A nanobody against a Leptospira MORN repeat protein

The target is a MORN repeat protein from Leptospira, possibly a single domain of it: MAYENGDRFDGEFFEDIKHGSGIYHYSNGDVFEGEYQFGYKEGPGVYRYANGDQYIGSYSKGKRQGLGKYIYFDGLILDGYWENNHLQGNAKIVNAKGSLVLEGTWKDSRWIGIAPTSSSTNTVEIPNP

The starting binder is a nanobody, numbered sequentially along its chain: QVQLVESGGGSVQAGGSLRLSCAASGKFSSIKLFGWFRQAPGKEREGVAALLKRLGAPYYADSVKGRFTVSLDNAKNTVYLQMNSLKPEDTALYYCAAATEYGVNLLNPDGFDYWGQGTQVTVSA

Predicted complex (target, then binder):
Amino acid sequence: MAYENGDRFDGEFFEDIKHGSGIYHYSNGDVFEGEYQFGYKEGPGVYRYANGDQYIGSYSKGKRQGLGKYIYFDGLILDGYWENNHLQGNAKIVNAKGSLVLEGTWKDSRWIGIAPTSSSTNTVEIPNP
Amino acid sequence: QVQLVESGGGSVQAGGSLRLSCAASGKFSSIKLFGWFRQAPGKEREGVAALLKRLGAPYYADSVKGRFTVSLDNAKNTVYLQMNSLKPEDTALYYCAAATEYGVNLLNPDGFDYWGQGTQVTVSA
Repeated sequence: MAYENGDRFDGEFFEDIKHGSGIYHYSNGDVFEGEYQFGYKEGPGVYRYANGDQYIGSYSKGKRQGLGKYIYFDGLILDGYWENNHLQGNAKIVNAKGSLVLEGTWKDSRWIGIAPTSSSTNTVEIPNP
Repeated sequence: QVQLVESGGGSVQAGGSLRLSCAASGKFSSIKLFGWFRQAPGKEREGVAALLKRLGAPYYADSVKGRFTVSLDNAKNTVYLQMNSLKPEDTALYYCAAATEYGVNLLNPDGFDYWGQGTQVTVSA
């Protein structure tokens, strides 16, 4: 299905609503592949950003929810738990070889670390799908 | 292909503050880690602080935690080390370092590919 904004969806429908497996091509070059329920991303999926980043993990009602990995194009991996699109709680920062680089706490996709710092780490811009 | 130039060193009395700067030039986009290291006379070079550039995530040696802060100004390609509550044992030659790979021991000098020439910090009692 081709949309006026240049987006495209190839997948299953129920009563003209995205439902089941599908691939959504955004006009900006992003691609989502995964499951839909009643027009929303729901369940497992892979979101590939045009810049080469990826998210691999679960969705609920169109938002990243549950366990997931955010993979930067340069090979850095954020492996953790997502709530309402945001990385929350303890997460592992892993290199492309699978080795642990750093582990610590996140809140609303912002690195908190192990202890408070005087210069708060500005958030990683993890784009919402 | 990365050049690092430190500045801001000097002499200060115990309890004082200094701010070190490290201007990065060349292939800045290839840098993944910044580090601050120091070497006192007769001692081995030791890690002080590191910064995971992509995330802005700092990491500190226990000896400086709560007193030192590492930060990055992307617009100026400059890494800073704010040093507060300085002690005589902080006296050393301080080096800025950069790596183009994600290493696993952020305070290990072996994980860093590019080095500045160092700036002296002297803390008198």

All structures here are computed models, and all binding outcomes are predictions drawn from them, not measurements.

With L52P/A57G/P58A/L106V in place, predicted binding falls steeply from that of the starting design, which remains the incumbent, the best so far. In CDR2, L52 originally rests on target I93 and A57 on target W111, while P58 and CDR3's L106 only graze the target. The mutant has no reliable pose. Trimming side chains and moving a proline may disturb CDR2, but no one replacement can be blamed.

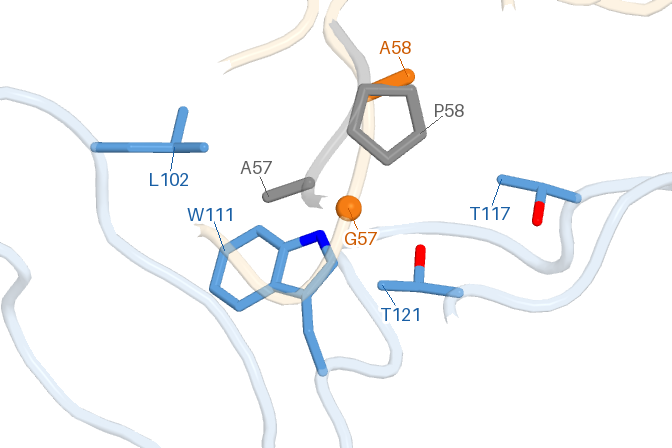
A57G and P58A, laid onto the earlier pose near target L102 and W111, with old side chains gray, new ones orange and target residues blue. Each close-up shows one of several predicted models, with close polar atoms joined by dashes; the text follows the consensus of the predictions, so the two can differ.

The binder is altered by V104G, and its predicted grip loosens greatly. This CDR3 valine lies against target S99, whereas glycine merely brushes target L100 and V101. The lost packing may matter in this setting, and the incumbent stands.

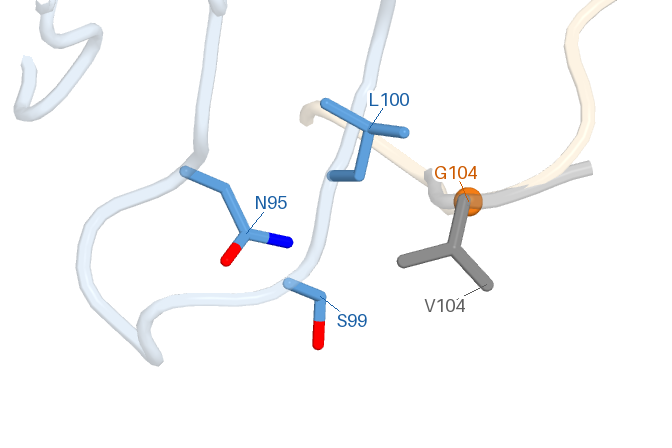
V104G beside target N95, S99 and L100.

Computed against the incumbent, Y59D/Y102D/V104S/L106I is strongly negative for binding. The incumbent's Y59, in CDR2, covers target L102. Its Y102, in CDR3, hydrogen-bonds to target D74, packs against D74 and L76, and makes a backbone hydrogen bond to target N95. The mutant cannot be placed with confidence. Aspartates would plausibly suit neither site, one being nonpolar and the other already acidic.

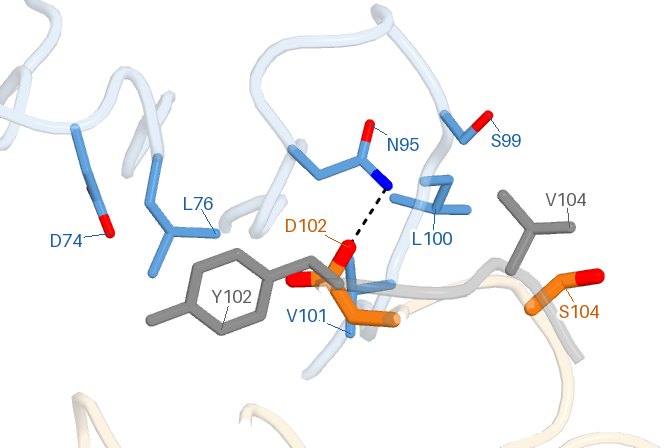
Y102D and V104S near target D74, L76, N95 and S99.

The L33F mutant is predicted to be beneficial and becomes the incumbent. Leucine at this CDR1 position has no lasting contact with the target, but phenylalanine reaches target V101. The larger ring probably helps by burying additional nonpolar surface.

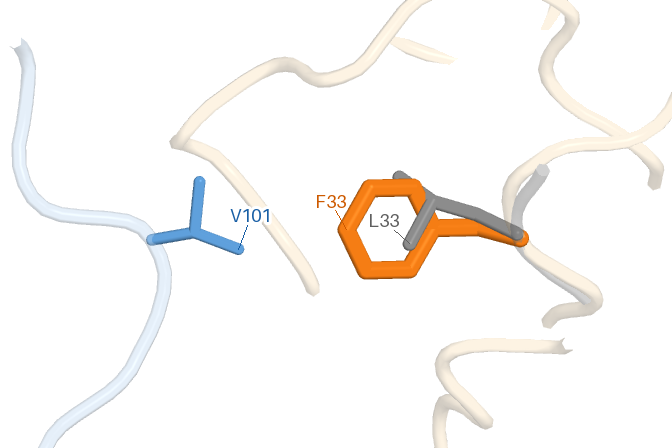
L33F with target V101.

As a result of R54K/A57I/V104G, predicted affinity is gained, and all three replacements are carried forward. Lysine at CDR2 position 54 preserves arginine's salt bridge to target D74 and its packing on target Y72 and L76. Isoleucine at 57 keeps target W111 and adds target L102, a likely though unisolated source of the gain. Binder L55 meanwhile loses target L78 and I93. G104 again gives up target S99, so a replacement that was costly alone is accommodated in this new setting.

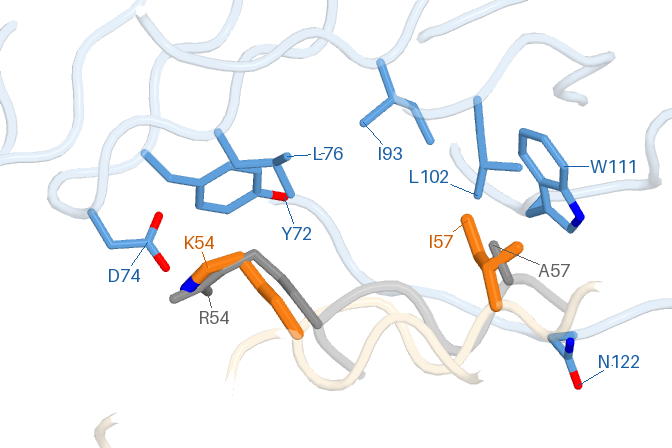
R54K and A57I among target Y72, D74, L76, L102 and W111.

With I57Q/Y102F/L106A in place, modeled binding drops sharply, and no dependable pose emerges. Glutamine would bring a polar amide to target L102 and W111, phenylalanine lacks the hydroxyl to bond with target D74, and alanine shortens a side chain that now packs on target L102. Any of these could contribute.

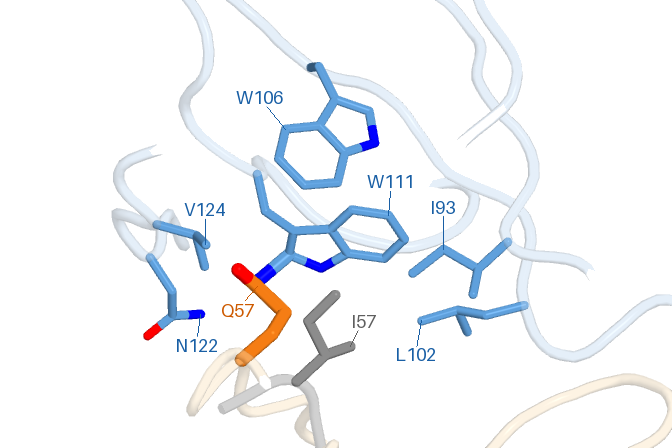
I57Q near target I93, L102, W106 and W111.

The binder is altered by L52Y/P58L/L106F, and its expected hold becomes much weaker. The incumbent's L52 sits on target L76 and I93, and its L106 on target L102. The mutant binds in a different pose, with Y52 hydrogen-bonded to target E35 and both new rings against target P44; position 58 has no steady partner in either. The rings may be too bulky for the original site.

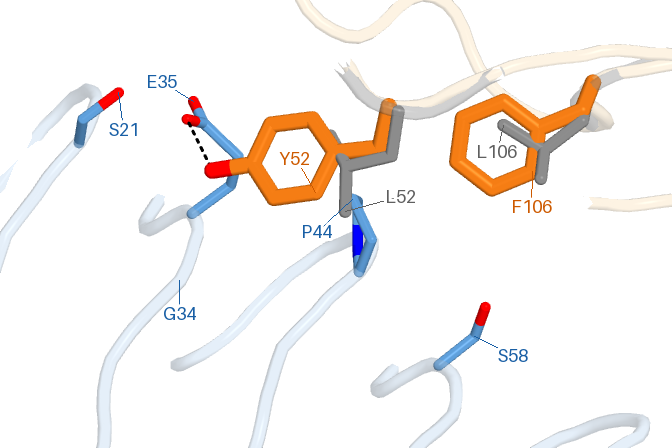
L52Y and L106F near target E35 and P44, with the old binder laid onto the new pose.

Set against the incumbent, L55F/Y59M/Y102F is computed to be far poorer for binding. At CDR2 position 55, phenylalanine keeps target Y72 and L76 and trades V124 for L78 and I93. M59 retains target L102 but loses I114, which Y59 now reaches. F102 keeps its packing and backbone bond but not the hydrogen bond to target D74. The added nonpolar contacts apparently do not offset these losses.

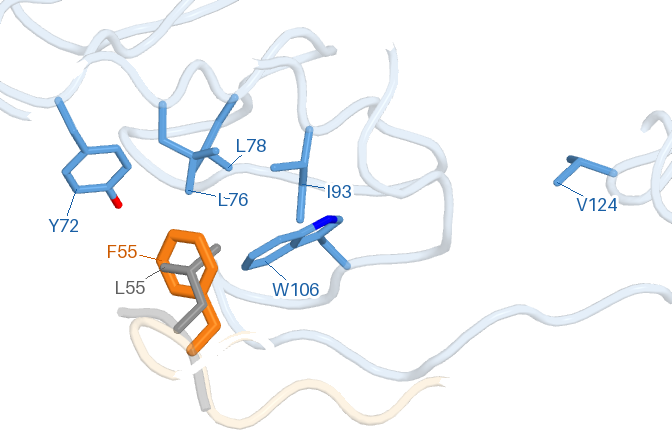
L55F among target Y72, L76, L78 and I93.

The L55R mutant is predicted to be severely detrimental. Leucine lies against target Y72, L76 and V124, and with arginine the complex has no trustworthy pose. This largely nonpolar patch probably cannot compensate for burying a charge.

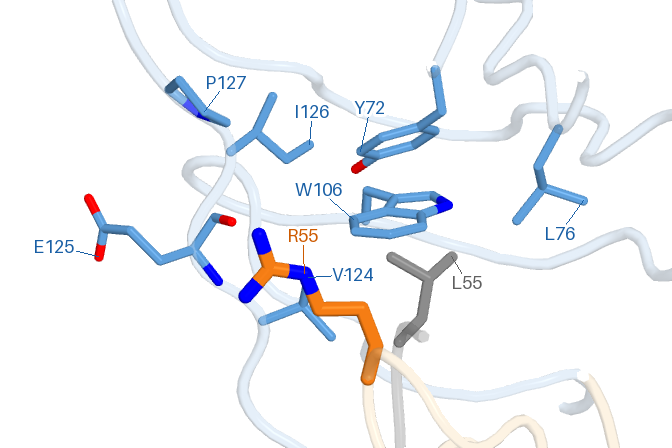
L55R laid onto the earlier pose near target Y72, L76 and V124.

As a result of K32R/L55M/P58L/Y59F, predicted affinity is lost, though less drastically. R32 in CDR1 packs on target D74 as lysine does, M55 adds target L78 to leucine's contacts, and L58 grazes target S119. However, F59 only skims target L102 and I114, and binder L52 loses target I93. That looser packing may explain why the incumbent prevails.

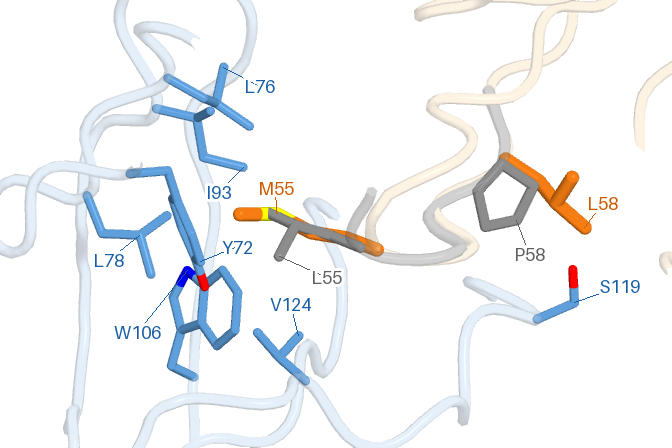
L55M and P58L near target Y72, L76, L78 and S119.

With K53V in place, predicted binding stays about level, and the incumbent is kept. Neither residue at this CDR2 position steadily touches the target, which fits the indifference to losing a charge.

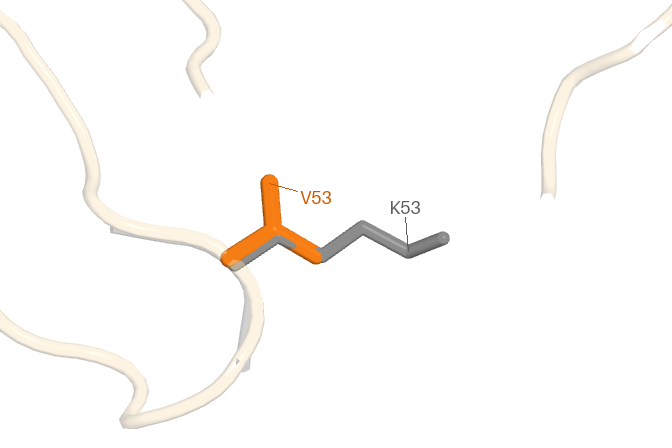
K53V, with no target residue close enough to draw.

The binder is altered by K53V/G56N/F112Y, and its modeled grip is kept much as it was. G56 in CDR2 brushes target N122, but none of the new residues, including CDR3's Y112, makes a steady contact. Elsewhere, binder K32 gains a salt bridge to target D74 and binder L55 regains target I93, without enough effect to displace the incumbent.

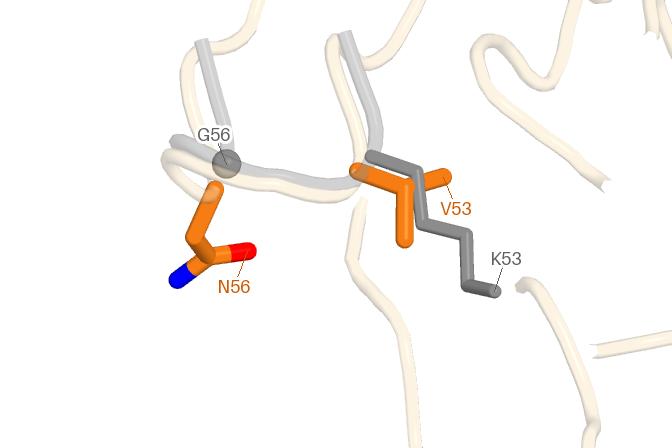
G56N and K53V, with no target residue within drawing range.

Computed against the incumbent, Y102S is heavily negative for binding, and its pose is uncertain. Serine retains a hydroxyl but lacks the ring that packs on target D74 and L76 and holds that hydroxyl out toward D74. A hydroxyl alone appears insufficient here.

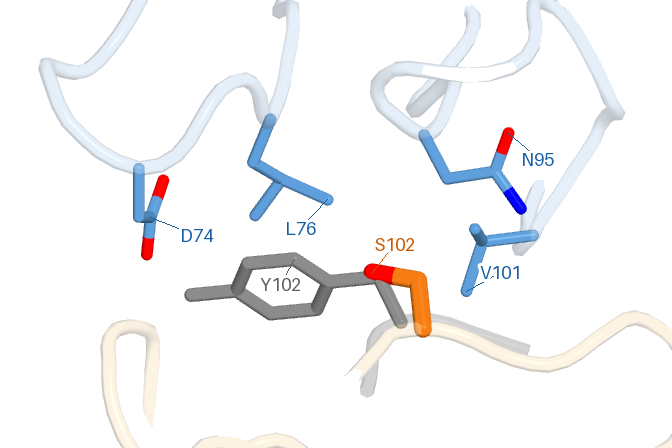
Y102S near target D74, L76 and N95.

The Y59R/Y102M/G103M/L106I mutant is predicted to be highly detrimental and yields no convincing pose. It would put a charge by target L102 and I114, remove the tyrosine bond to target D74, and add bulk where CDR3's G103 skims target L100 and V101. These effects cannot be separated from one another or from reshaping L106.

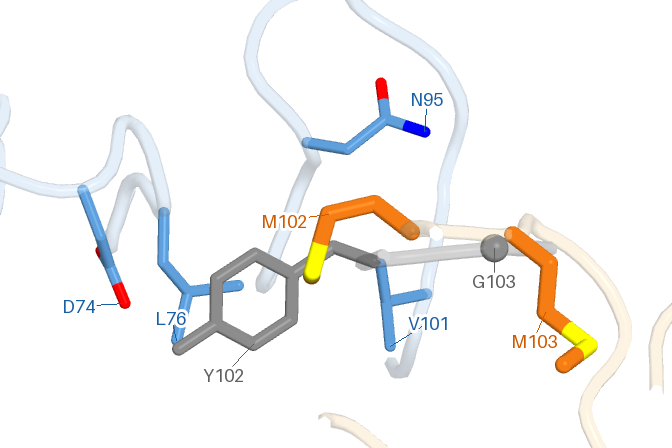
Y102M and G103M near target D74, L76, N95 and V101.

As a result of K53V/G56N/N105G/F112W, affinity is predicted to rise, making this mutant the incumbent. None of the four new residues steadily contacts the target, although binder L52 now also packs on target L102. Since K53V/G56N/F112Y was neutral, the CDR3 replacements N105G and F112W are the likelier contributors, perhaps through loop shape. The contacts alone do not settle it.

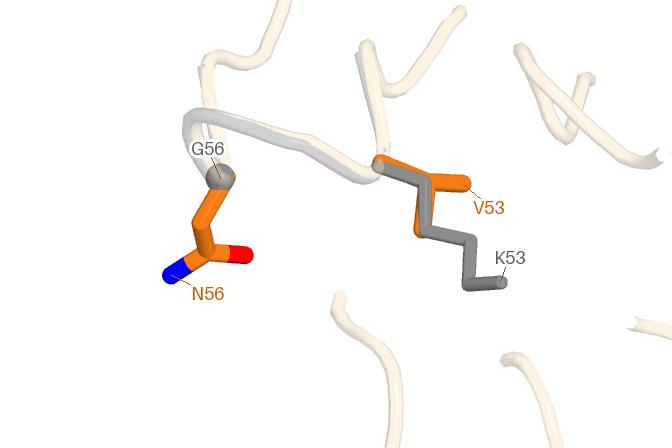
G56N and K53V, with no target residue near enough to show.

With F34L in place, expected binding is essentially unchanged, and the replacement is not adopted. This CDR1 position has no sustained target contact with either side chain. Binder K54 loses its packing on target L76, at no evident cost.

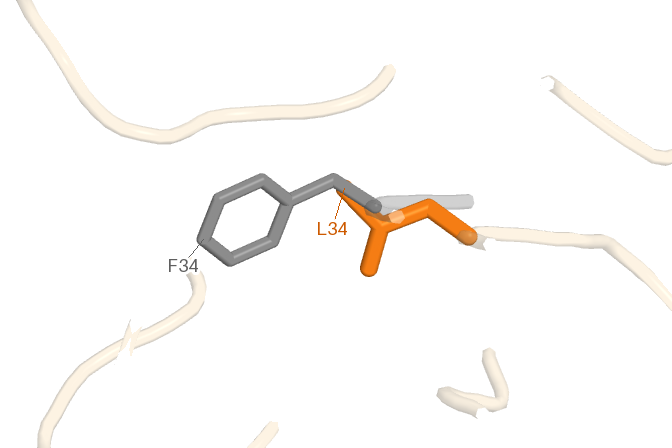
F34L, with no target residue close enough to draw.

The binder is altered by L55Y/Y102S/G104Y/L106I, and its predicted grip slackens drastically, leaving no credible pose. Y102S, already damaging alone, could account for this. The new tyrosines might also crowd target Y72 and L76, beside position 55, and target L100 and V101, beside position 104.

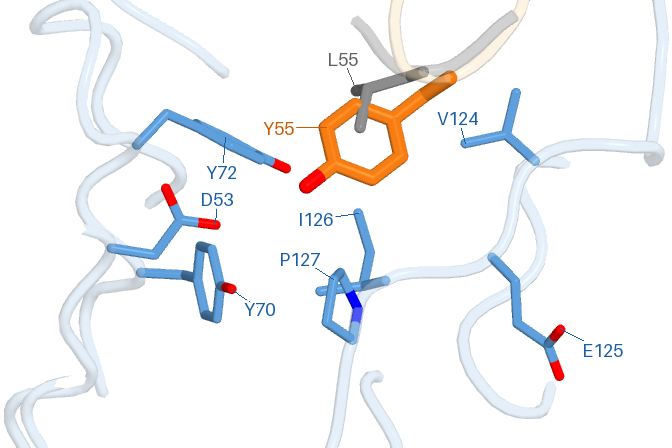
L55Y near target Y70, Y72 and V124.

Computed against the incumbent, L106F is plainly negative for binding. Leucine packs on target L102, whereas phenylalanine only brushes target L100, and binder Y59 loses target I114. The ring seems to fit poorly where the smaller, branched leucine sits well.

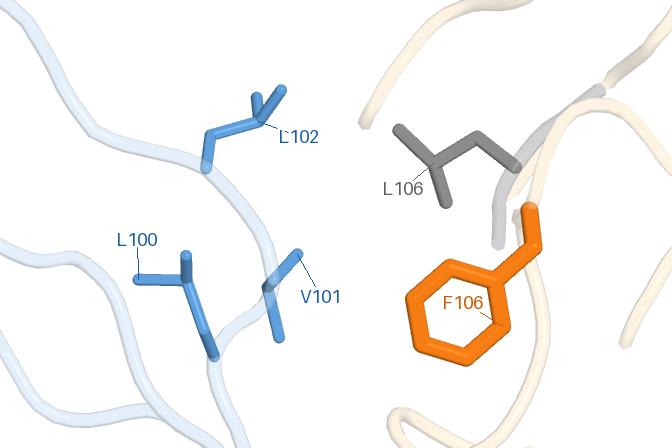
L106F beside target L100, V101 and L102.

The best design overall is therefore the incumbent, carrying L33F/K53V/R54K/G56N/A57I/V104G/N105G/F112W. It has a confidently modeled interface and is predicted to bind far better than the start.

Its sequence is: QVQLVESGGGSVQAGGSLRLSCAASGKFSSIKFFGWFRQAPGKEREGVAALLVKLNIPYYADSVKGRFTVSLDNAKNTVYLQMNSLKPEDTALYYCAAATEYGGGLLNPDGWDYWGQGTQVTVSA

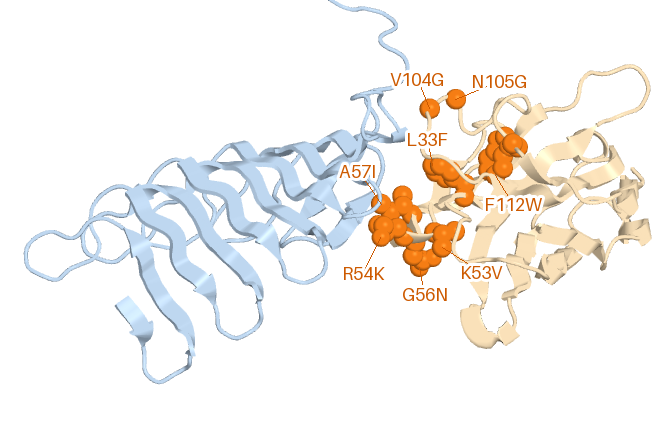
The whole final complex, with the target pale blue, the binder pale orange and side chains that differ from the start as orange spheres.

The predictions favor a binder that covers the target's nonpolar strand residues and engages the loop residue D74. Binder position 102 is best left as tyrosine, which combines ring packing on target L76, a hydrogen bond to D74 and a backbone bond to target N95; every mutant replacing it fares much worse. A positive side chain at binder 54, lysine or arginine, supplies a salt bridge to the same aspartate.

The remaining favored contacts are hydrophobic and appear sensitive to shape. Binder F33 meets target V101, L52 meets target L76, I93 and L102, and L55 meets target Y72 and L76. Binder I57 reaches target L102, W106 and W111, Y59 covers target L102 and I114, and L106 also rests on target L102. The models argue most directly against a charge at binder 55, serine at 102 and phenylalanine at 106. Combined replacements also caution against polar side chains at 57, charges at 59 and a bulky ring at 52. Binder positions 34 and 53 tolerate the changes tried, while glycine at 104 is acceptable only in some company.